A phenylalanine on a strand of the addiction module toxin RelE, from Hymenobacter, sits at the heart of the site our nanobody addresses. Every structure and binding effect we discuss is computed, and none is measured.

Here is the target: MQILTKKVLRDYANTQHPDVAEALLEWFEMTEAAEWQTAAEVPARYVGNNRYVFNIMGNRFRLIVRIFFPAYQVYVRFLGTHAEYDRIPDVKVV

Here is the starting nanobody: DVQLVESGGGLVQPGGSLRLSCAASGRTFGTSWMGWFRQAPGKEREFIGAIDVDFGDPYYALSEYGRFTISRDNSKNTLYLQMNSLRPEDTAVYYCAAASDMSALYNGGADYWGQGTLVTVSS

Here is the predicted structure of the unmutated complex.
Amino acid sequence: MQILTKKVLRDYANTQHPDVAEALLEWFEMTEAAEWQTAAEVPARYVGNNRYVFNIMGNRFRLIVRIFFPAYQVYVRFLGTHAEYDRIPDVKVV
Amino acid sequence: DVQLVESGGGLVQPGGSLRLSCAASGRTFGTSWMGWFRQAPGKEREFIGAIDVDFGDPYYALSEYGRFTISRDNSKNTLYLQMNSLRPEDTAVYYCAAASDMSALYNGGADYWGQGTLVTVSS
């Protein structure tokens, strides 16, 4: 898959949460090697409206993405702590 | 049946901007995806980008990421393509398309196609 963008996620780690950086690199490697074509193949929780929620660094961070399967594209919508994620009013519109 | 009509094509200088419109009419029920394609002379039709018409979530070909913006006005059933920083290689006939499936749209198997609008980028 192609991640749009890794820069946004690296910048989050570098400026706010240096502790998430290694876990993000692991997620990048797994995701870039993957060729997901259906929602069932995505190793994340589907929350509706083409949004997928990954746990990063165990249960400490949440990553929300949108996926355009035919082009192998993963669009980053949100990265934050578990607490920040829980405050999102509607994850389906992030 | 859905009818798609593109407009807003024309002659523009390099570095300029142009906004294309696609007016949709008829029964749009079950058509969840719309997109833009282009075809330059002697080349195959190229995917530019798509949008989920219900939620307004756009997706782009990587080559066009950052220069082009897709949006939709649901009140007018109109899809837009905003093109910035235009180059001579952007010269093509631009097509609007609609489908019930994102994969069908992306692969050029869309259910409905417009007639196209010509964009010429030249000094």

Numbering runs sequentially along each chain, with no antibody scheme. That phenylalanine is the target's Phe68. Just beyond it, Phe69, Pro70 and Ala71 form a nonpolar helical turn, while Asn49, Asn50, Arg51, Arg66, Gln73 and Tyr75 offer polar partners. We compare each variant with the reference, the best design so far.

## Round 1: position 58

In the binder's CDR2, Pro58 makes a backbone hydrogen bond to target Arg66. What should we expect from p.Pro58Ala?

Probably improved binding, and this variant becomes the reference. Alanine keeps the bond, and binder Ala50 now rests against target Phe68. Removing the proline ring may let the backbone settle more comfortably.

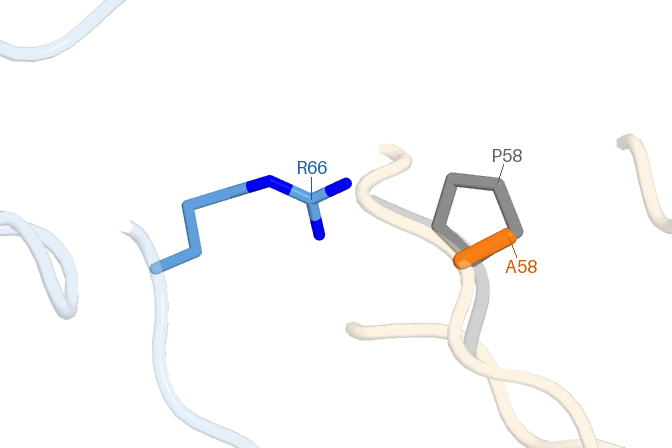
Here p.Pro58Ala appears beside Arg66, with the old side chain gray, the new one orange and target residues blue. Throughout, dashed lines are the polar contacts of just the one model drawn; the text follows the consensus of the predictions, so the two can differ.

## Round 2: position 58

Binder Ala58 holds that same bond to target Arg66. Does p.Ala58Asp leave binding intact, or change it?

It changes it much for the worse, by prediction, so alanine stays. No reliable complex emerges. An acid near arginine sounds attractive, but this position bonds through its backbone, and a carboxylate may be hard to accommodate.

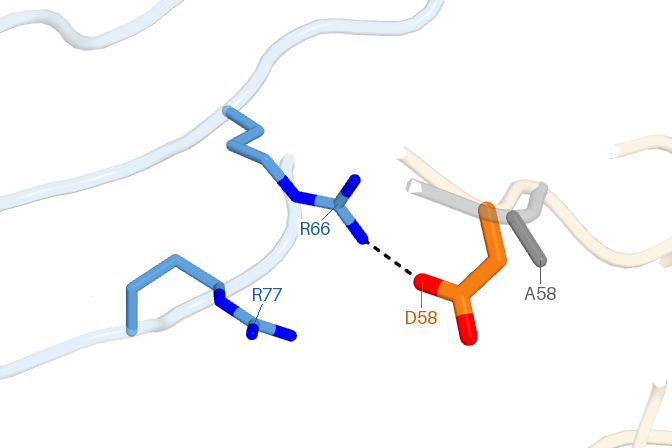
The substitution p.Ala58Asp is shown with target Arg66 and Arg77.

## Round 3: position 102

Met102, in the binder's CDR3, lies against target Phe68, Phe69 and Pro70. Suppose we introduce p.Met102Leu: what happens?

Predicted binding decreases, and we keep methionine. Leucine touches only Phe68, and binder Ala50 loses its contact with that ring. A shorter, branched chain apparently cannot match methionine's reach.

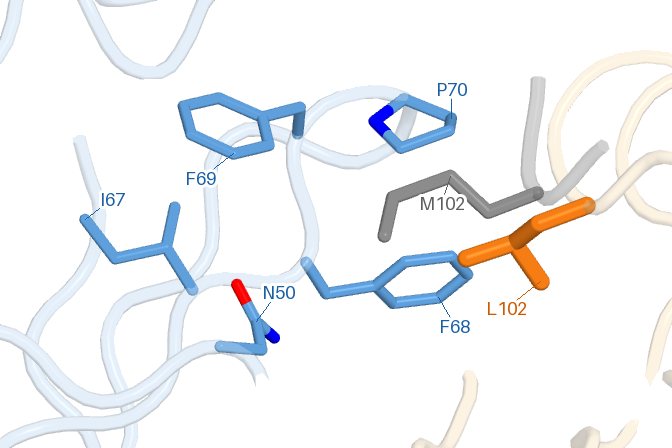
Target Phe68, Phe69 and Pro70 are drawn around p.Met102Leu.

## Round 4: position 55

The binder's Phe55, in CDR2, leans on Asn49 in a target loop. Is p.Phe55Thr worth making?

Probably, yes: a gain is predicted, and Thr55 joins the reference. It still touches Asn49, so the contacts alone do not explain the gain. Perhaps this polar loop has little use for a large ring.

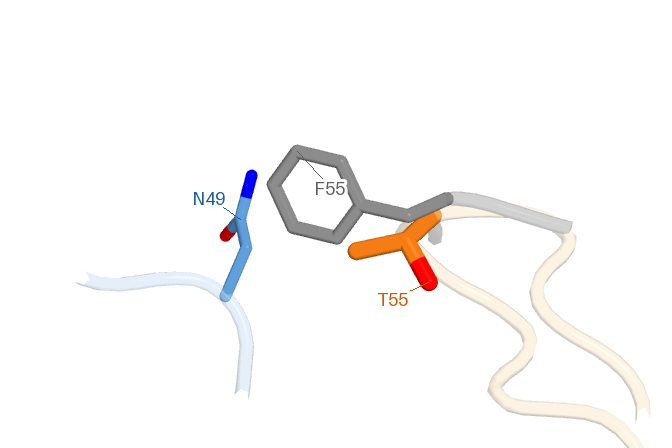
This view shows p.Phe55Thr beside target Asn49.

## Round 5: position 106

Tyr106 of the binder's CDR3 covers target Phe68, Pro70 and Ala71. Which binds more strongly, p.Tyr106Gly or the reference?

The reference, by a wide predicted margin. Glycine only grazes Pro70. Binder Asp57 gains a salt bridge to target Arg66, while binder Ala58 loses its bond there. The likely cost is uncovering the nonpolar patch.

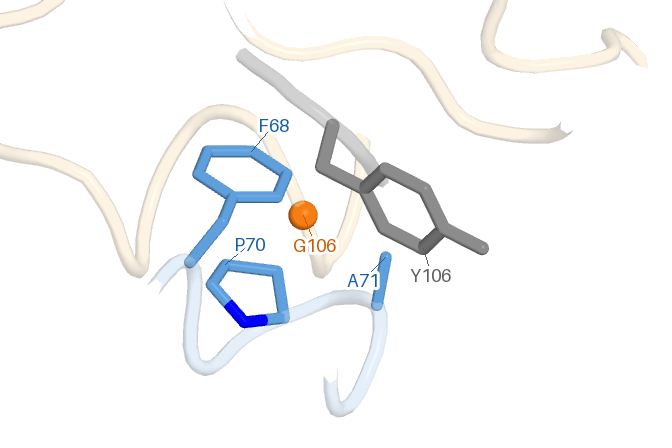
Target Phe68, Pro70 and Ala71 accompany p.Tyr106Gly.

## Round 6: position 103

Binder Ser103, also in CDR3, just brushes target Pro70. What is the expected outcome of p.Ser103Asp?

Probably greatly diminished binding, so serine remains. The variant cannot be placed with confidence. Even a marginal position may be a costly home for a charge when the neighboring surface is nonpolar.

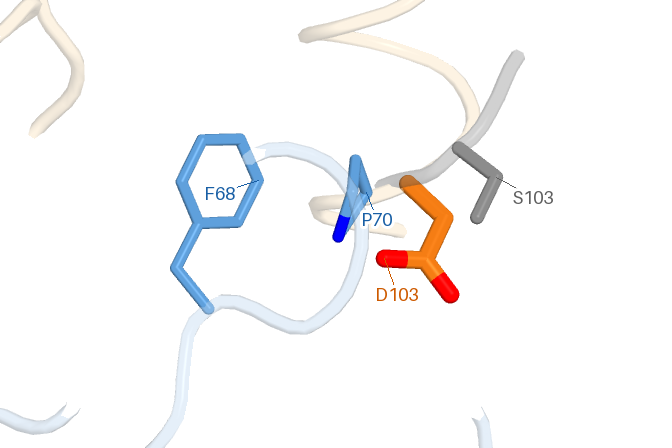
Here p.Ser103Asp is drawn with target Phe68 and Pro70.

## Round 7: positions 57 and 102

Asp57, in the binder's CDR2, forms a salt bridge with target Arg51 and touches Arg66; binder Met102 spans target Phe68 through Pro70. Should p.Asp57Glu + p.Met102Phe leave binding intact?

No, it is predicted to become far worse, and the reference stands. There is no dependable arrangement to inspect. Either larger side chain could crowd the interface, but we cannot separate their effects.

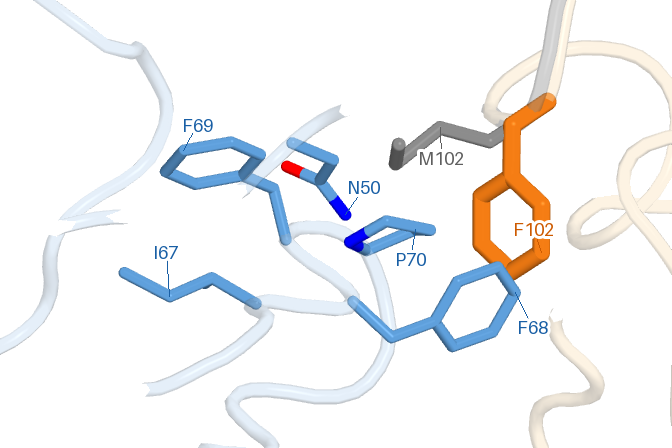
Overlaid on the reference pose, p.Met102Phe appears with target Phe68, Phe69 and Pro70.

## Round 8: position 59

Tyr59, in the binder's CDR2, hydrogen bonds to target Asn50 and Arg66 and nestles against Arg66, Phe68 and Tyr75. What happens if we introduce p.Tyr59His?

Modelled binding drops sharply, and tyrosine stays. No trustworthy complex results. Histidine is aromatic and can hydrogen bond, but is probably too short to reach the same partners.

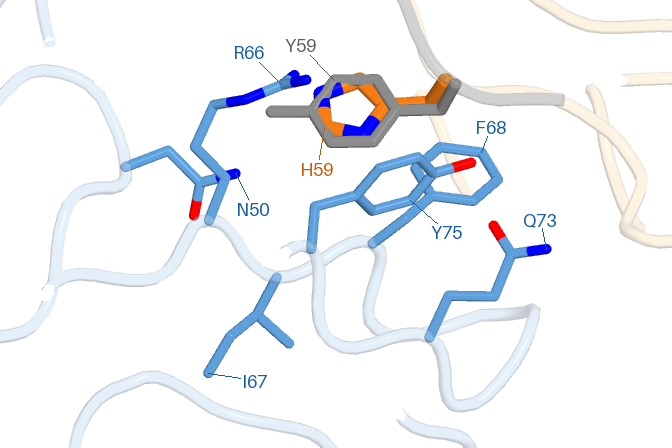
On the reference pose, p.Tyr59His is shown among target Asn50, Arg66, Phe68 and Tyr75.

## Round 9: position 102

With Thr55 now in the binder, its Met102 still contacts target Phe68, Phe69 and Pro70. Is p.Met102Leu worthwhile in this setting?

Probably not; binding is predicted to fall steeply, and we retain methionine. This time no convincing placement appears. The direction agrees with round 3, again suggesting that reach matters, though the larger penalty is unexplained.

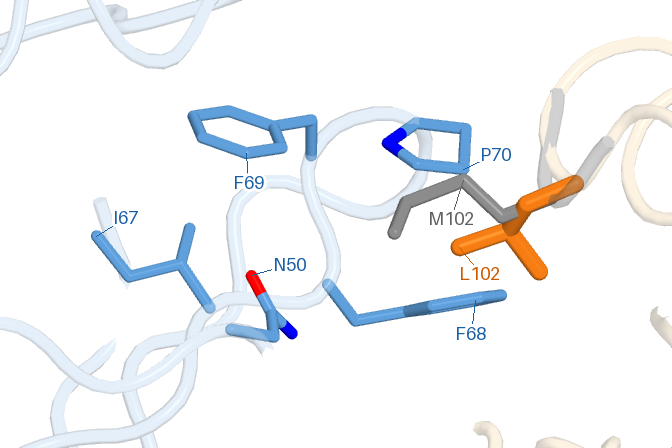
Target Phe68, Phe69 and Pro70 surround p.Met102Leu, laid onto the reference pose.

## Round 10: position 59

Recall that binder Tyr59 both bonds to target Arg66 and lies alongside it. How does p.Tyr59Arg rank against the reference?

The reference is predicted to bind far more strongly, and is kept. The variant's position on the target is uncertain. Arginine removes the ring and plausibly brings positive charge too near Arg66.

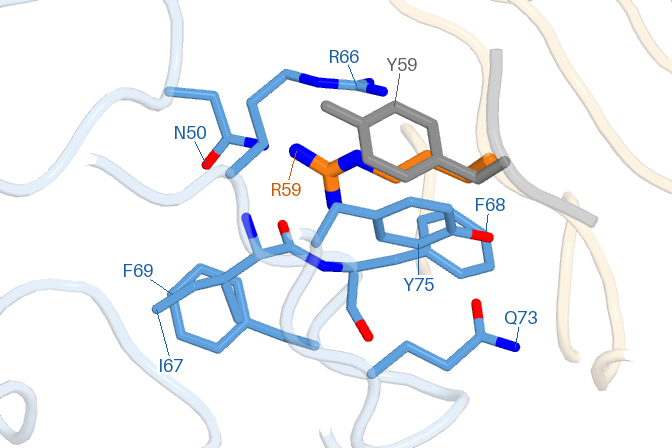
An overlay on the reference pose shows p.Tyr59Arg with target Asn50, Arg66, Phe68 and Tyr75.

## Round 11: position 59

Binder Tyr59's partners on the target include the positive Arg66 and the aromatic Phe68 and Tyr75. What do we expect of p.Tyr59Glu?

Probably much weaker binding, so Tyr59 remains. We get no reliable structure. Since both charges and a smaller ring all fare badly, the site seems to need tyrosine's combination of broad ring and hydroxyl.

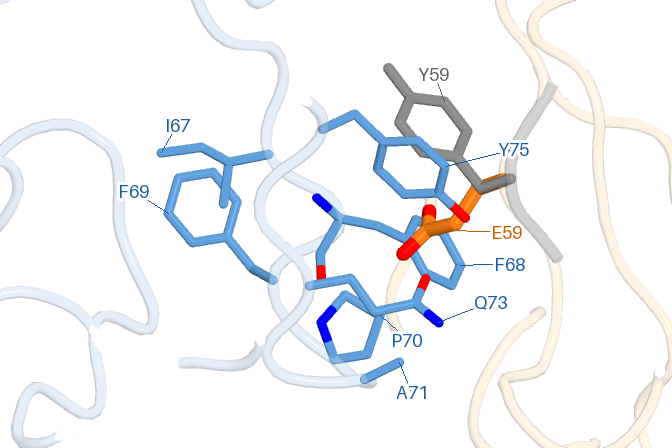
Placed on the reference pose, p.Tyr59Glu appears with target Phe68, Gln73 and Tyr75.

## Round 12: positions 55 and 103

Binder Thr55 touches target Asn49, while binder Ser103 scarcely reaches target Pro70. Does p.Thr55Tyr + p.Ser103Met preserve binding, or shift it?

It shifts predicted binding for the worse, and neither substitution is kept. Tyrosine contacts Asn49 and methionine settles onto Pro70, so added contact need not help. A ring at 55 may be unfavorable, as round 4 suggests, but either substitution could be responsible.

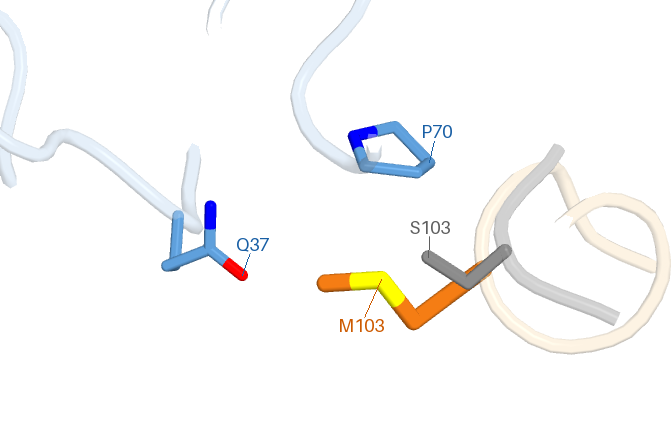
This close-up shows p.Ser103Met with target Gln37 and Pro70.

## Round 13: positions 57 and 106

Binder Asp57 pairs with target Arg51, and binder Tyr106 covers target Phe68, Pro70 and Ala71. If we make p.Asp57Gly + p.Tyr106Leu, what follows?

Computed binding decreases greatly, leaving the reference in place. No clear binding mode emerges. Losing the charge pair or the aromatic cover could each hurt, and we cannot apportion the damage.

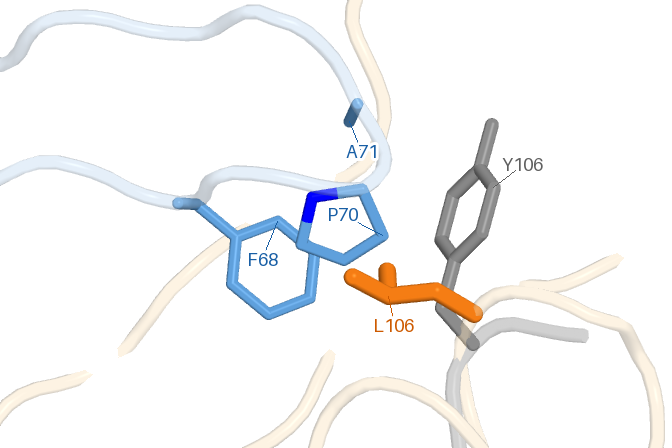
Set onto the reference pose, p.Tyr106Leu is drawn with target Phe68, Pro70 and Ala71.

## Round 14: positions 55 and 102

Binder Thr55 meets target Asn49, and binder Met102 lies across target Phe68 through Pro70. Is p.Thr55Gln + p.Met102Leu worth a try?

Probably not; a large loss is predicted, and we carry neither forward. The complex is too uncertain to read. Leucine alone does comparable harm in round 9, so we learn little about glutamine.

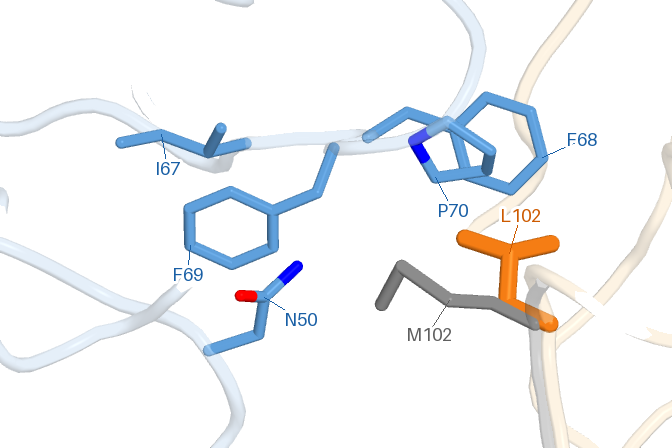
This variant's p.Met102Leu is superimposed on the reference pose near target Phe68, Phe69 and Pro70.

## Round 15: positions 57 and 102

Binder Asp57 sits by target Arg51 and Arg66, and binder Met102 by the nonpolar turn. Which is stronger, p.Asp57Gln + p.Met102Ile or the reference?

The reference holds, with a large predicted advantage. The variant finds no assured placement. Glutamine gives up the charge and isoleucine trades reach for branching; either may account for the loss.

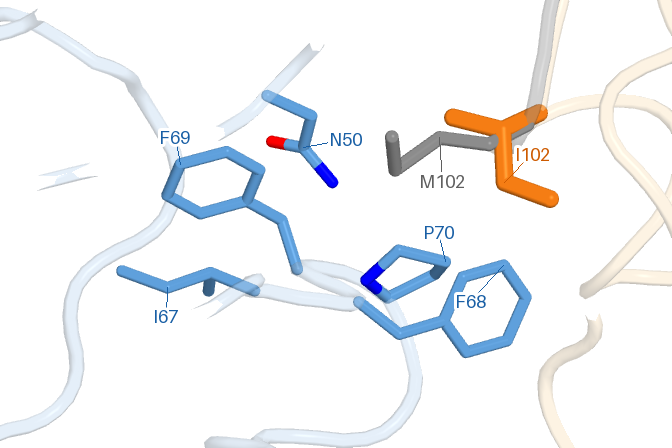
Target Phe68, Phe69 and Pro70 frame p.Met102Ile in an overlay on the reference pose.

## Round 16: positions 55 and 105

Binder Thr55 rests on target Asn49, whereas Leu105, in the binder's CDR3, has no consistent target partner. What should come of p.Thr55Leu + p.Leu105Ile?

Probably improved binding, and both substitutions enter the reference. Leu55 touches Asn49, and Ile105 still lacks a regular partner. Binder Asp57 gains a salt bridge to target Arg66, while binder Ala50 leaves target Phe68. The loops may have adjusted favorably, but neither substitution can claim the credit alone.

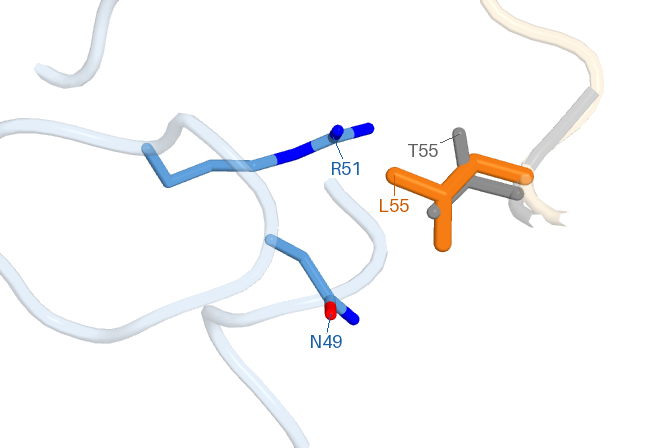
Here p.Thr55Leu is shown with target Asn49 and Arg51.

## What does this target want?

The best design overall carries p.Phe55Leu + p.Pro58Ala + p.Leu105Ile relative to the start. It is predicted to bind far better, through a confidently modelled interface.

Here is its sequence: DVQLVESGGGLVQPGGSLRLSCAASGRTFGTSWMGWFRQAPGKEREFIGAIDVDLGDAYYALSEYGRFTISRDNSKNTLYLQMNSLRPEDTAVYYCAAASDMSAIYNGGADYWGQGTLVTVSS

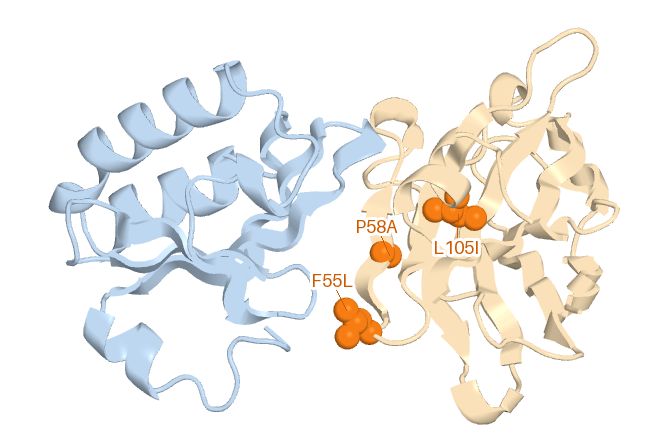
The whole complex shows the target in pale blue and the binder in pale orange, with side chains that differ from the start as orange spheres.

The predictions favor a binder that surrounds target Phe68 with aromatic and nonpolar side chains, here Trp33, Phe47, Tyr59, Met102 and Tyr106. Long, flexible methionine at 102 and a broad ring at 106 extend that cover onto the helical turn.

On the polar side, they favor tyrosine at binder position 59, bonding to target Asn50 and Arg66. Binder Asp57 pairs with target Arg51 and Arg66 and looks worth keeping, although it is never varied alone. The binder's backbone contributes too, through Ala58 to target Arg66 and Tyr60 to target Gln73 and Tyr75. Alanine is preferred to proline at 58, and threonine or leucine appears to suit 55 better than a ring.

They disfavor aspartate at 58 or 103, histidine or a charged residue at 59, leucine at 102 and glycine at 106. Matching the target's charge or greasiness seems insufficient here unless the side chain also has the length and shape to meet its partners.